Refining a minibinder against a Cro/CI family transcriptional regulator

The target is a Cro/CI family transcriptional regulator, or possibly one domain of it. Its binding site combines a proline-rich stretch with neighbouring helices that carry both hydrophobic and charged side chains.

Target sequence: MDLKTYLAAERGRLVALSRAIDAHASDVSRWASGERPVPIPFGLPIERETGGQVTRLEMFSPLVIKRVWPELAEAKEGA

Starting binder, with 72 residues and three helices: SPVTDDEINAALMEVQREFFRRFGGDSDDEDEMIDFFAALATGEAFEDEEEWEEFLDALAEAIRRLRRRAAQ

Predicted starting complex, target first:
Amino acid sequence: MDLKTYLAAERGRLVALSRAIDAHASDVSRWASGERPVPIPFGLPIERETGGQVTRLEMFSPLVIKRVWPELAEAKEGA
Amino acid sequence: SPVTDDEINAALMEVQREFFRRFGGDSDDEDEMIDFFAALATGEAFEDEEEWEEFLDALAEAIRRLRRRAAQ
Repeated sequence: MDLKTYLAAERGRLVALSRAIDAHASDVSRWASGERPVPIPFGLPIERETGGQVTRLEMFSPLVIKRVWPELAEAKEGA
Repeated sequence: SPVTDDEINAALMEVQREFFRRFGGDSDDEDEMIDFFAALATGEAFEDEEEWEEFLDALAEAIRRLRRRAAQ
């Protein structure tokens, strides 16, 4: 699911996620709204803290995935 | 020992801090740095496509360097 949907599904997720990834809640909110893209260093922490509900494949372009996490690009074919 | 996700993220962060120092101007504002990192992810931080490709290559090289260390 996208980050906006994840944050809306349960009260308190914005604060909990922002705290867990060491980011300001205002930044996380802007990423979720699409006002700004998610920075690459926060991709895995967000995926990890959401239990895989928000994925790096959803947050980043195929080019970024191919360069940074090529194993994910290969695994996508198997799904 | 295998390379951990935290080690990978630290390496990715270090590359982006280097690029912020090089292209982000003379700023020590953390909010500006985070905005710059977002612009790196889409290539908006660069006027030149070759500079964005350099950035992506630097990320890949940092990961390759970590993996070589773990394989020794």

Every structure here is computed, and every effect comes from comparing predicted interfaces, with nothing measured.

At the start, binder helix 1 lies along target P41, L44 and P45, helix 2 crosses the target stretch from R36 to F42, and helix 3 faces target L63, R67 and V68. Each candidate is made from, and compared with, the parent sequence, meaning the best design so far. Residues belong to the binder unless marked as the target's.

Problem: Would swapping the parent sequence for the A41->F variant improve predicted binding?

Solution: No, it is a large setback. A41 in helix 2 rests against target I40, and with phenylalanine there the binder cannot be placed reliably. The ring probably needs more room than this spot offers.

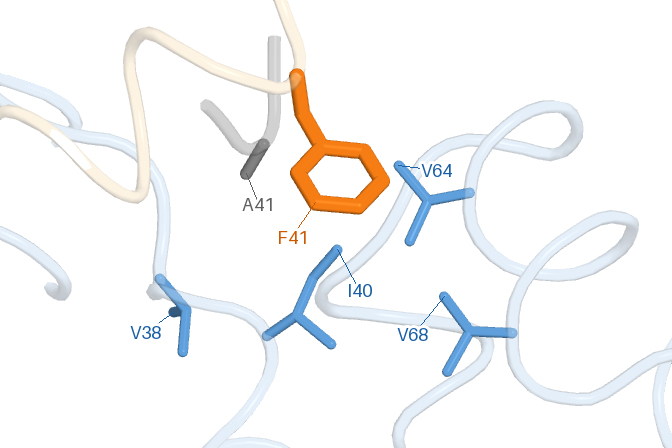
A41->F near target V38, I40, V64 and V68, with the old side chain gray, the new one orange and target residues blue. Throughout, dashed lines are the polar contacts of just the one model drawn; the text counts only contacts that most of the models share.

Problem: Is a gain, a loss or no change predicted from I34->D?

Solution: No change, so the parent stays. I34 in helix 2 touches target F42, whereas aspartate sits near the like charge of target D27. That looks unfavorable, but contacts also rearrange elsewhere, with L12 moving from target V68 to P41, and these shifts may compensate.

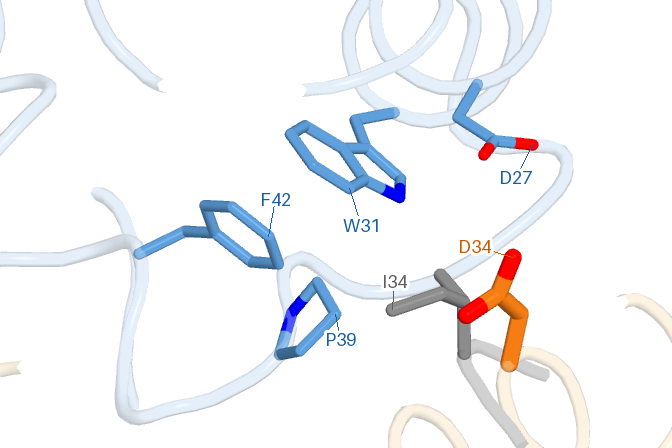
I34->D beside target D27, W31, P39 and F42.

Problem: In which direction do F37->Y and L56->Y push predicted binding?

Solution: Downward. F37 in helix 2 covers target P39, and L56 in helix 3 lies against target L63 and R67. The candidate has no dependable modelled arrangement. Added hydroxyls or bulk may disturb these hydrophobic contacts, but neither change can be blamed alone.

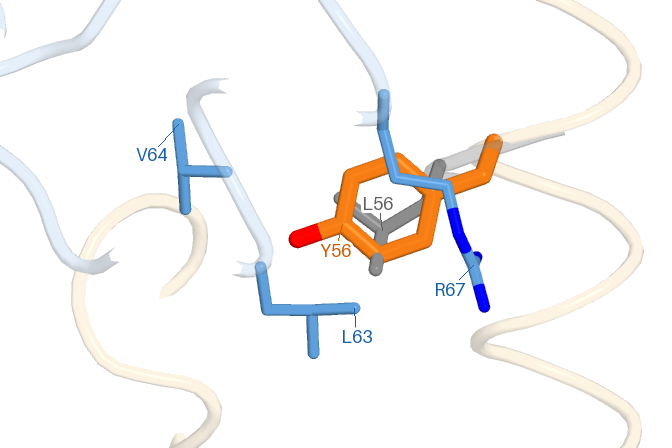
L56->Y beside target L63, V64 and R67.

Problem: In your view, does D6->E make the binder stick better in the prediction?

Solution: No, predicted binding stays roughly where it was. D6 in helix 1 forms a salt bridge with target R48, while the longer glutamate finds no lasting partner. L59 meanwhile reaches target I40. The bridge appears dispensable, though the parent keeps D6.

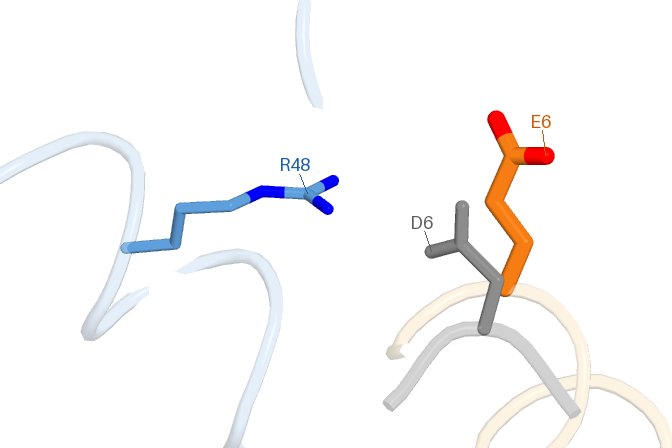
D6->E beside target R48.

Problem: Does modelled binding survive D31->N intact?

Solution: Yes, intact but no better, so the change is set aside. D31 in helix 2 lies near the negative target D27, and neutral asparagine only grazes target H24. Relieving that apparent repulsion seems to be worth little.

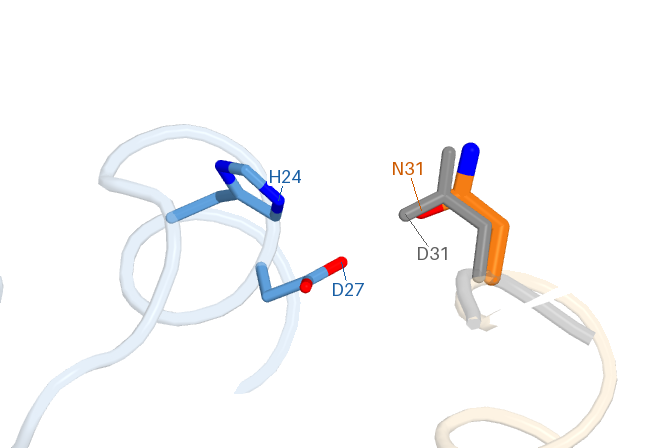
D31->N beside target H24 and D27.

Problem: Should we expect N9->T to boost binding?

Solution: Yes, a boost is predicted, and T9 enters the parent sequence. Both side chains meet target P45 from helix 1, but now I8 also contacts target L44, L12 target P41, and M13 target F42. The compact, branched threonine may let the whole helix settle more snugly.

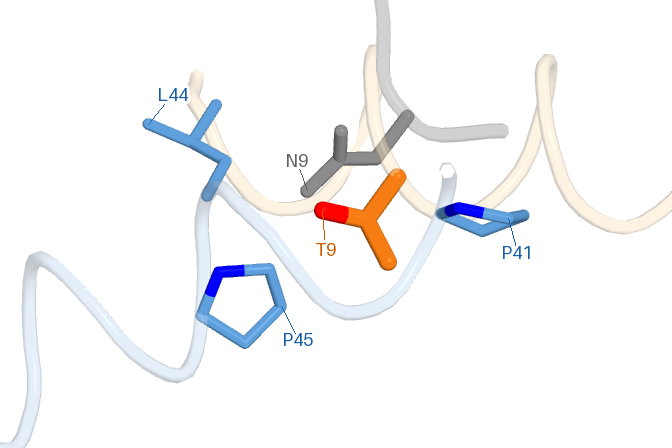
N9->T beside target P41, L44 and P45.

Problem: Would replacing the parent with the L12->V variant improve predicted binding?

Solution: No, it is a lateral move, and L12 stays. Leucine contacts target P41, while valine meets target I40, P41 and V68. However, its helix 1 neighbours let go of target L44, P45 and F42, so the gains and losses may cancel.

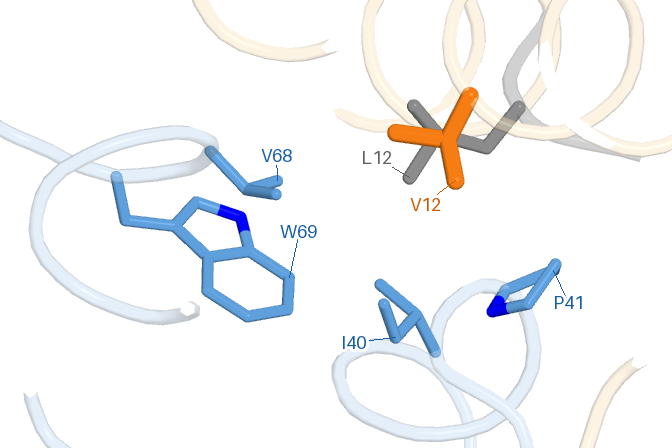
L12->V among target I40, P41, V68 and W69.

Problem: Gain, loss or no change in predicted binding from L12->A with A38->Y?

Solution: A large loss. Alanine at 12 no longer reaches target P41. In helix 2, position 38 leaves target P37 for P39 and F42, and the binder shifts on the site. Lost hydrophobic contact at one position and crowding at the other could both contribute.

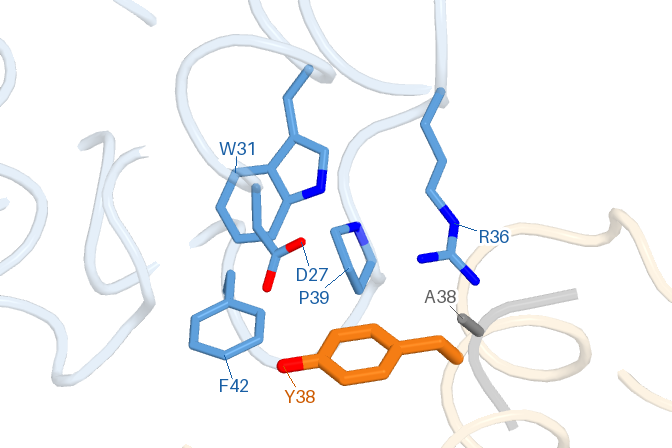
A38->Y near target D27, W31, R36, P39 and F42, with the old binder laid onto the new pose.

Problem: In which direction does I34->M push modelled binding?

Solution: Upward, and M34 is carried forward. In this parent, isoleucine only brushes target D27, W31 and P39. Methionine settles against target D27, W31 and F42, probably because its longer, flexible chain reaches the aromatic rings more easily.

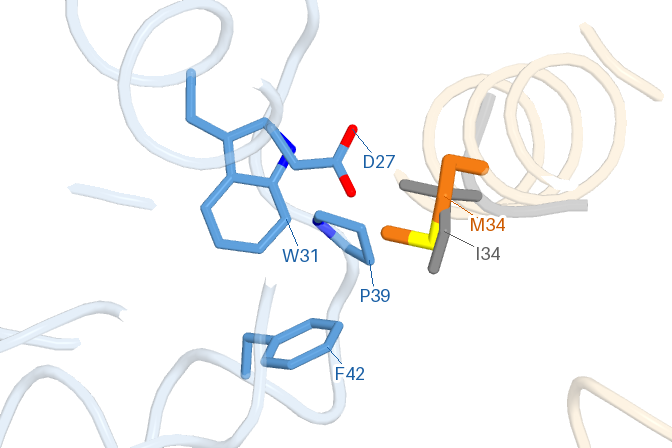
I34->M beside target D27, W31, P39 and F42.

Problem: Would you say T9->N makes the binder stick better in the prediction?

Solution: No, predicted binding gets worse. Asparagine still touches target P45, but I8 loses target L44. This reversal supports the idea that threonine helps through the seating of its neighbours.

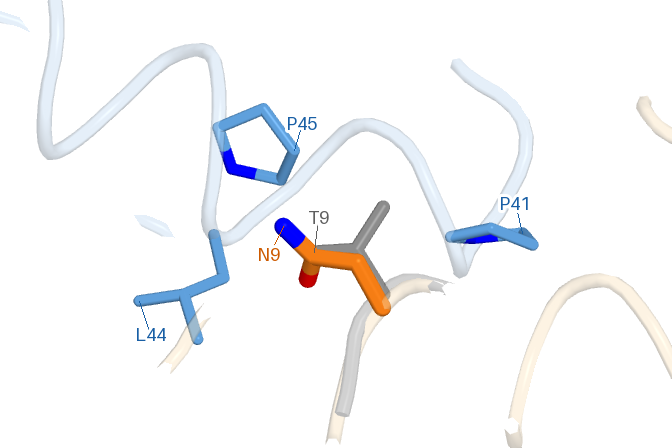
T9->N beside target P41, L44 and P45.

Problem: Does predicted binding survive Q16->H, M34->D and E54->F intact?

Solution: No, it weakens. Histidine at 16 in helix 1 gives up target P41. Aspartate at 34 trades methionine's contacts for a faint touch on target P39 and F42, a nonpolar surface ill suited to a charge. Position 54 in helix 3 has no stable target contact either way. The individual costs cannot be separated.

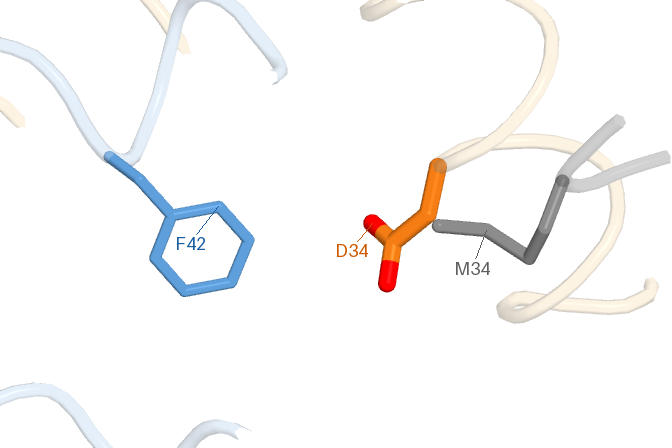
M34->D near target F42, with the old binder laid onto the new pose.

Problem: Should we expect T9->N with M13->D to boost binding?

Solution: No, expect a decline. Position 9 keeps target P45, while I8 again loses target L44. M13 in helix 1 spans target P41 and F42, but the shorter, charged aspartate retains only the proline. Since T9->N is harmful alone, the aspartate's share is uncertain.

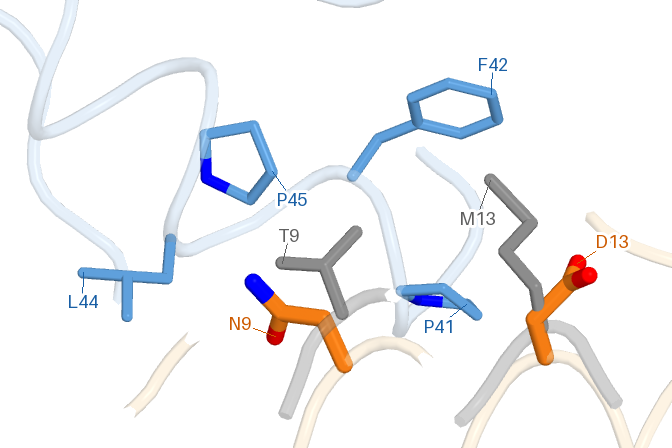
T9->N and M13->D along target P41, F42, L44 and P45.

Problem: Would trading the parent for a candidate with D31->E and L56->P improve predicted binding?

Solution: No, it is a setback. Glutamate at 31 gains salt bridges with target R30 and R36. However, where L56 contacts target L63, V64 and R67, proline keeps only the arginine. Proline also tends to disrupt helices, so damage to helix 3 plausibly outweighs the new charge pairs.

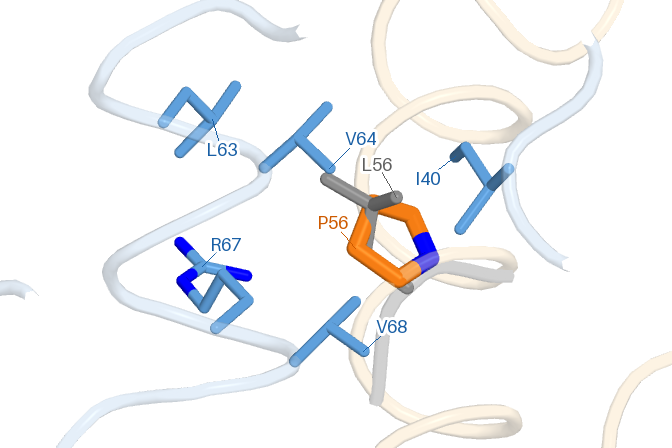
L56->P near target I40, L63, V64, R67 and V68.

Problem: Is a gain, a loss or no change predicted from D35->A with A38->S?

Solution: A gain, and both join the parent sequence. Alanine at 35 in helix 2 surrenders a salt bridge with target R36 and now scarcely reaches it. Serine at 38 stays against target P37 and adds a hydrogen bond to its backbone. A small hydrogen bond donor seems well suited to this loop, although neither change is tested alone.

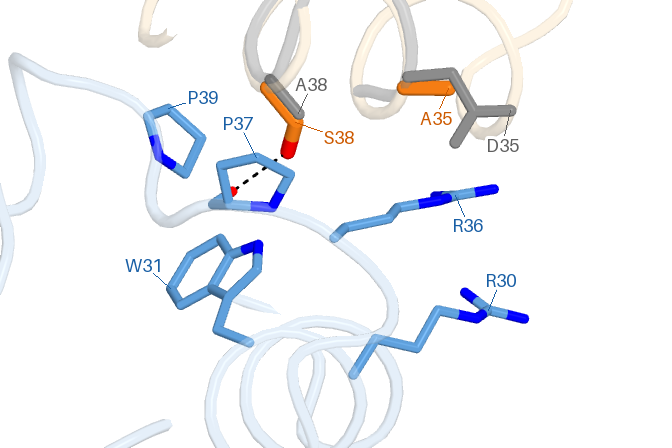
D35->A and A38->S near target R30, W31, R36, P37 and P39.

Problem: Which way do L12->A, D31->V and A60->T push predicted binding?

Solution: Steeply downward. In this parent, D31 forms salt bridges with target R30 and R36, which uncharged valine cannot make. Alanine at 12 still meets target P41, but offers less surface than leucine. Position 60 in helix 3 skims target R67 before and after. The first two changes are the likelier causes.

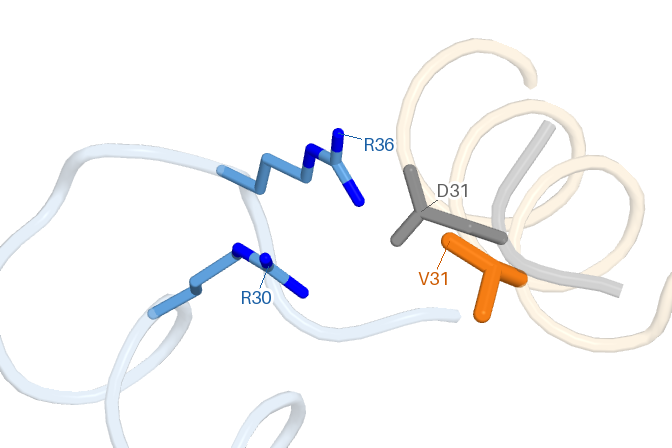
D31->V beside target R30 and R36.

Problem: In your judgment, do E30->T and A41->F make the modelled binder stick better?

Solution: No, predicted binding is much worse. Threonine at 30 in helix 2 drops a hydrogen bond to target H24. Phenylalanine at 41 adds target P37 and P39 to alanine's contact with target I40, yet D31 loses its salt bridges and M34 loses target D27. The ring may wedge helix 2 away, consistent with its poor showing alone.

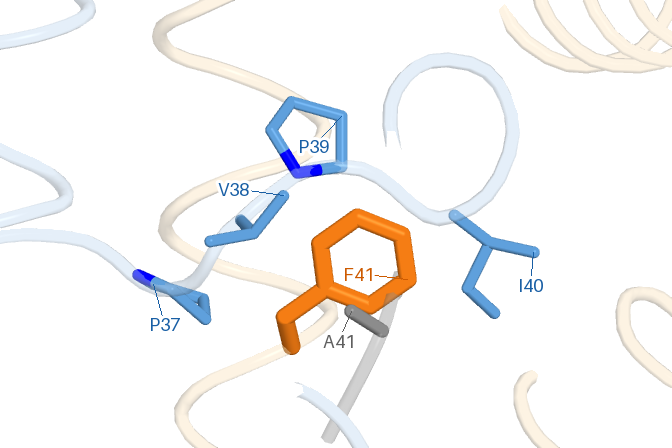
A41->F beside target P37, V38, P39 and I40.

Problem: Does predicted binding survive Q16->N intact?

Solution: Yes, and it improves, so N16 is kept. Both amides lie against target P41, and W52 in helix 3 now also reaches target V64. The shorter side chain may fit more neatly, but the contacts do not clearly explain the gain.

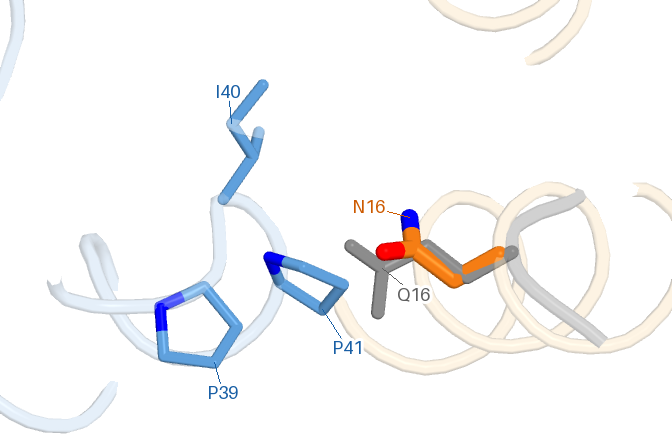
Q16->N beside target P39, I40 and P41.

Problem: Should we expect G24->I, W52->F and E53->V to boost binding?

Solution: Yes, a boost is predicted, and all three are kept. Phenylalanine at 52 holds target L63 but releases target V64. Valine at 53 replaces a salt bridge to target R67 with nonpolar contact on target L63 and R67. Nearby, L56 gains target V64 and V68, suggesting that helix 3 fits better. Position 24 in helix 1 has no lasting target contact in either form, and the credit cannot be divided.

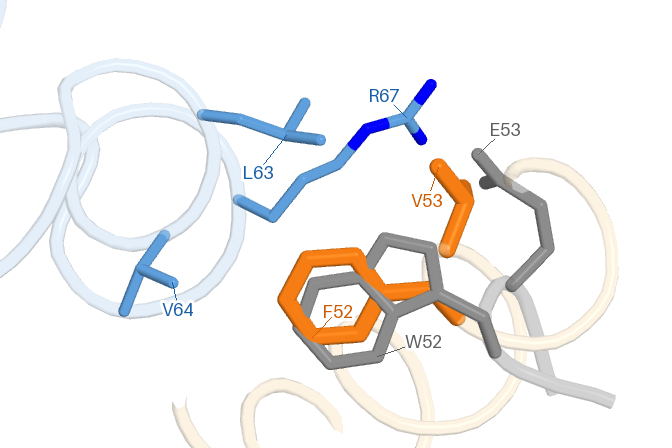
W52->F and E53->V beside target L63, V64 and R67.

Problem: Would swapping the parent for the S38->F variant improve predicted binding?

Solution: No, it is a large setback. Phenylalanine touches target W31, R36, P37 and P39, but serine's hydrogen bond to the target backbone disappears, as do the D31 salt bridges. The ring probably props helix 2 out of position despite its wider contact.

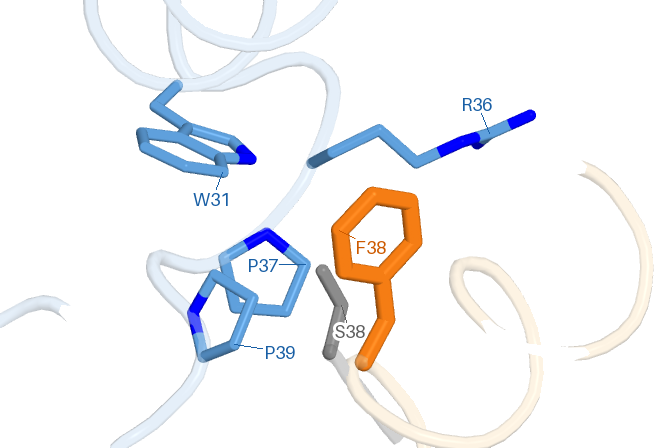
S38->F beside target W31, R36, P37 and P39.

The best design overall carries N9->T, Q16->N, G24->I, I34->M, D35->A, A38->S, W52->F and E53->V. It ranks far above the start, and its interface is predicted with confidence.

Final sequence: SPVTDDEITAALMEVNREFFRRFIGDSDDEDEMMAFFSALATGEAFEDEEEFVEFLDALAEAIRRLRRRAAQ

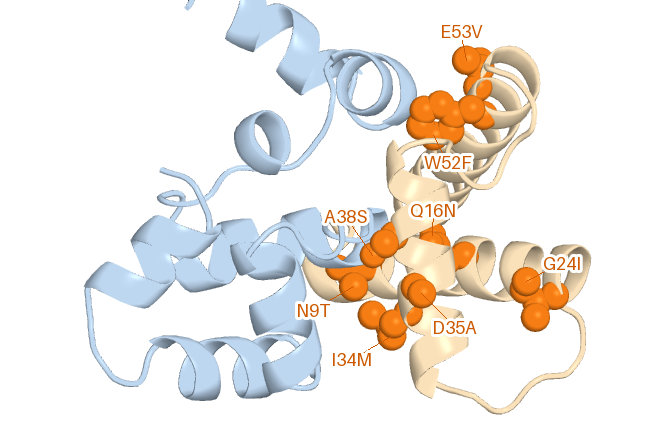
The final complex, with the target pale blue, the binder pale orange and side chains that differ from the start as orange spheres.

The predictions favor a close, largely hydrophobic fit. On helix 1, they prefer threonine at 9 against target P45 and asparagine at 16 against target P41. Between these, L12 and M13 cover target P41 and F42, with valine tolerated at 12.

On helix 2, they favor methionine at 34 against target W31 and F42, and small residues at 38 and 41: serine bonding to the backbone of target P37, and alanine beside target I40. F37 covers target P39, and D31 pairs with target R30 and R36. On helix 3, they favor nonpolar F52, V53 and L56 over the patch formed by target L63, V64, R67 and V68, with D57 supplying a salt bridge to that arginine.

The predictions argue most strongly against aromatic rings at 38 or 41. Alanine at 12, valine at 31, and proline or tyrosine at 56 also look risky, though each appears only alongside other changes. The salt bridges from positions 6, 35 and 53 appear expendable, so a change is best judged by how the whole helix sits against the target afterward.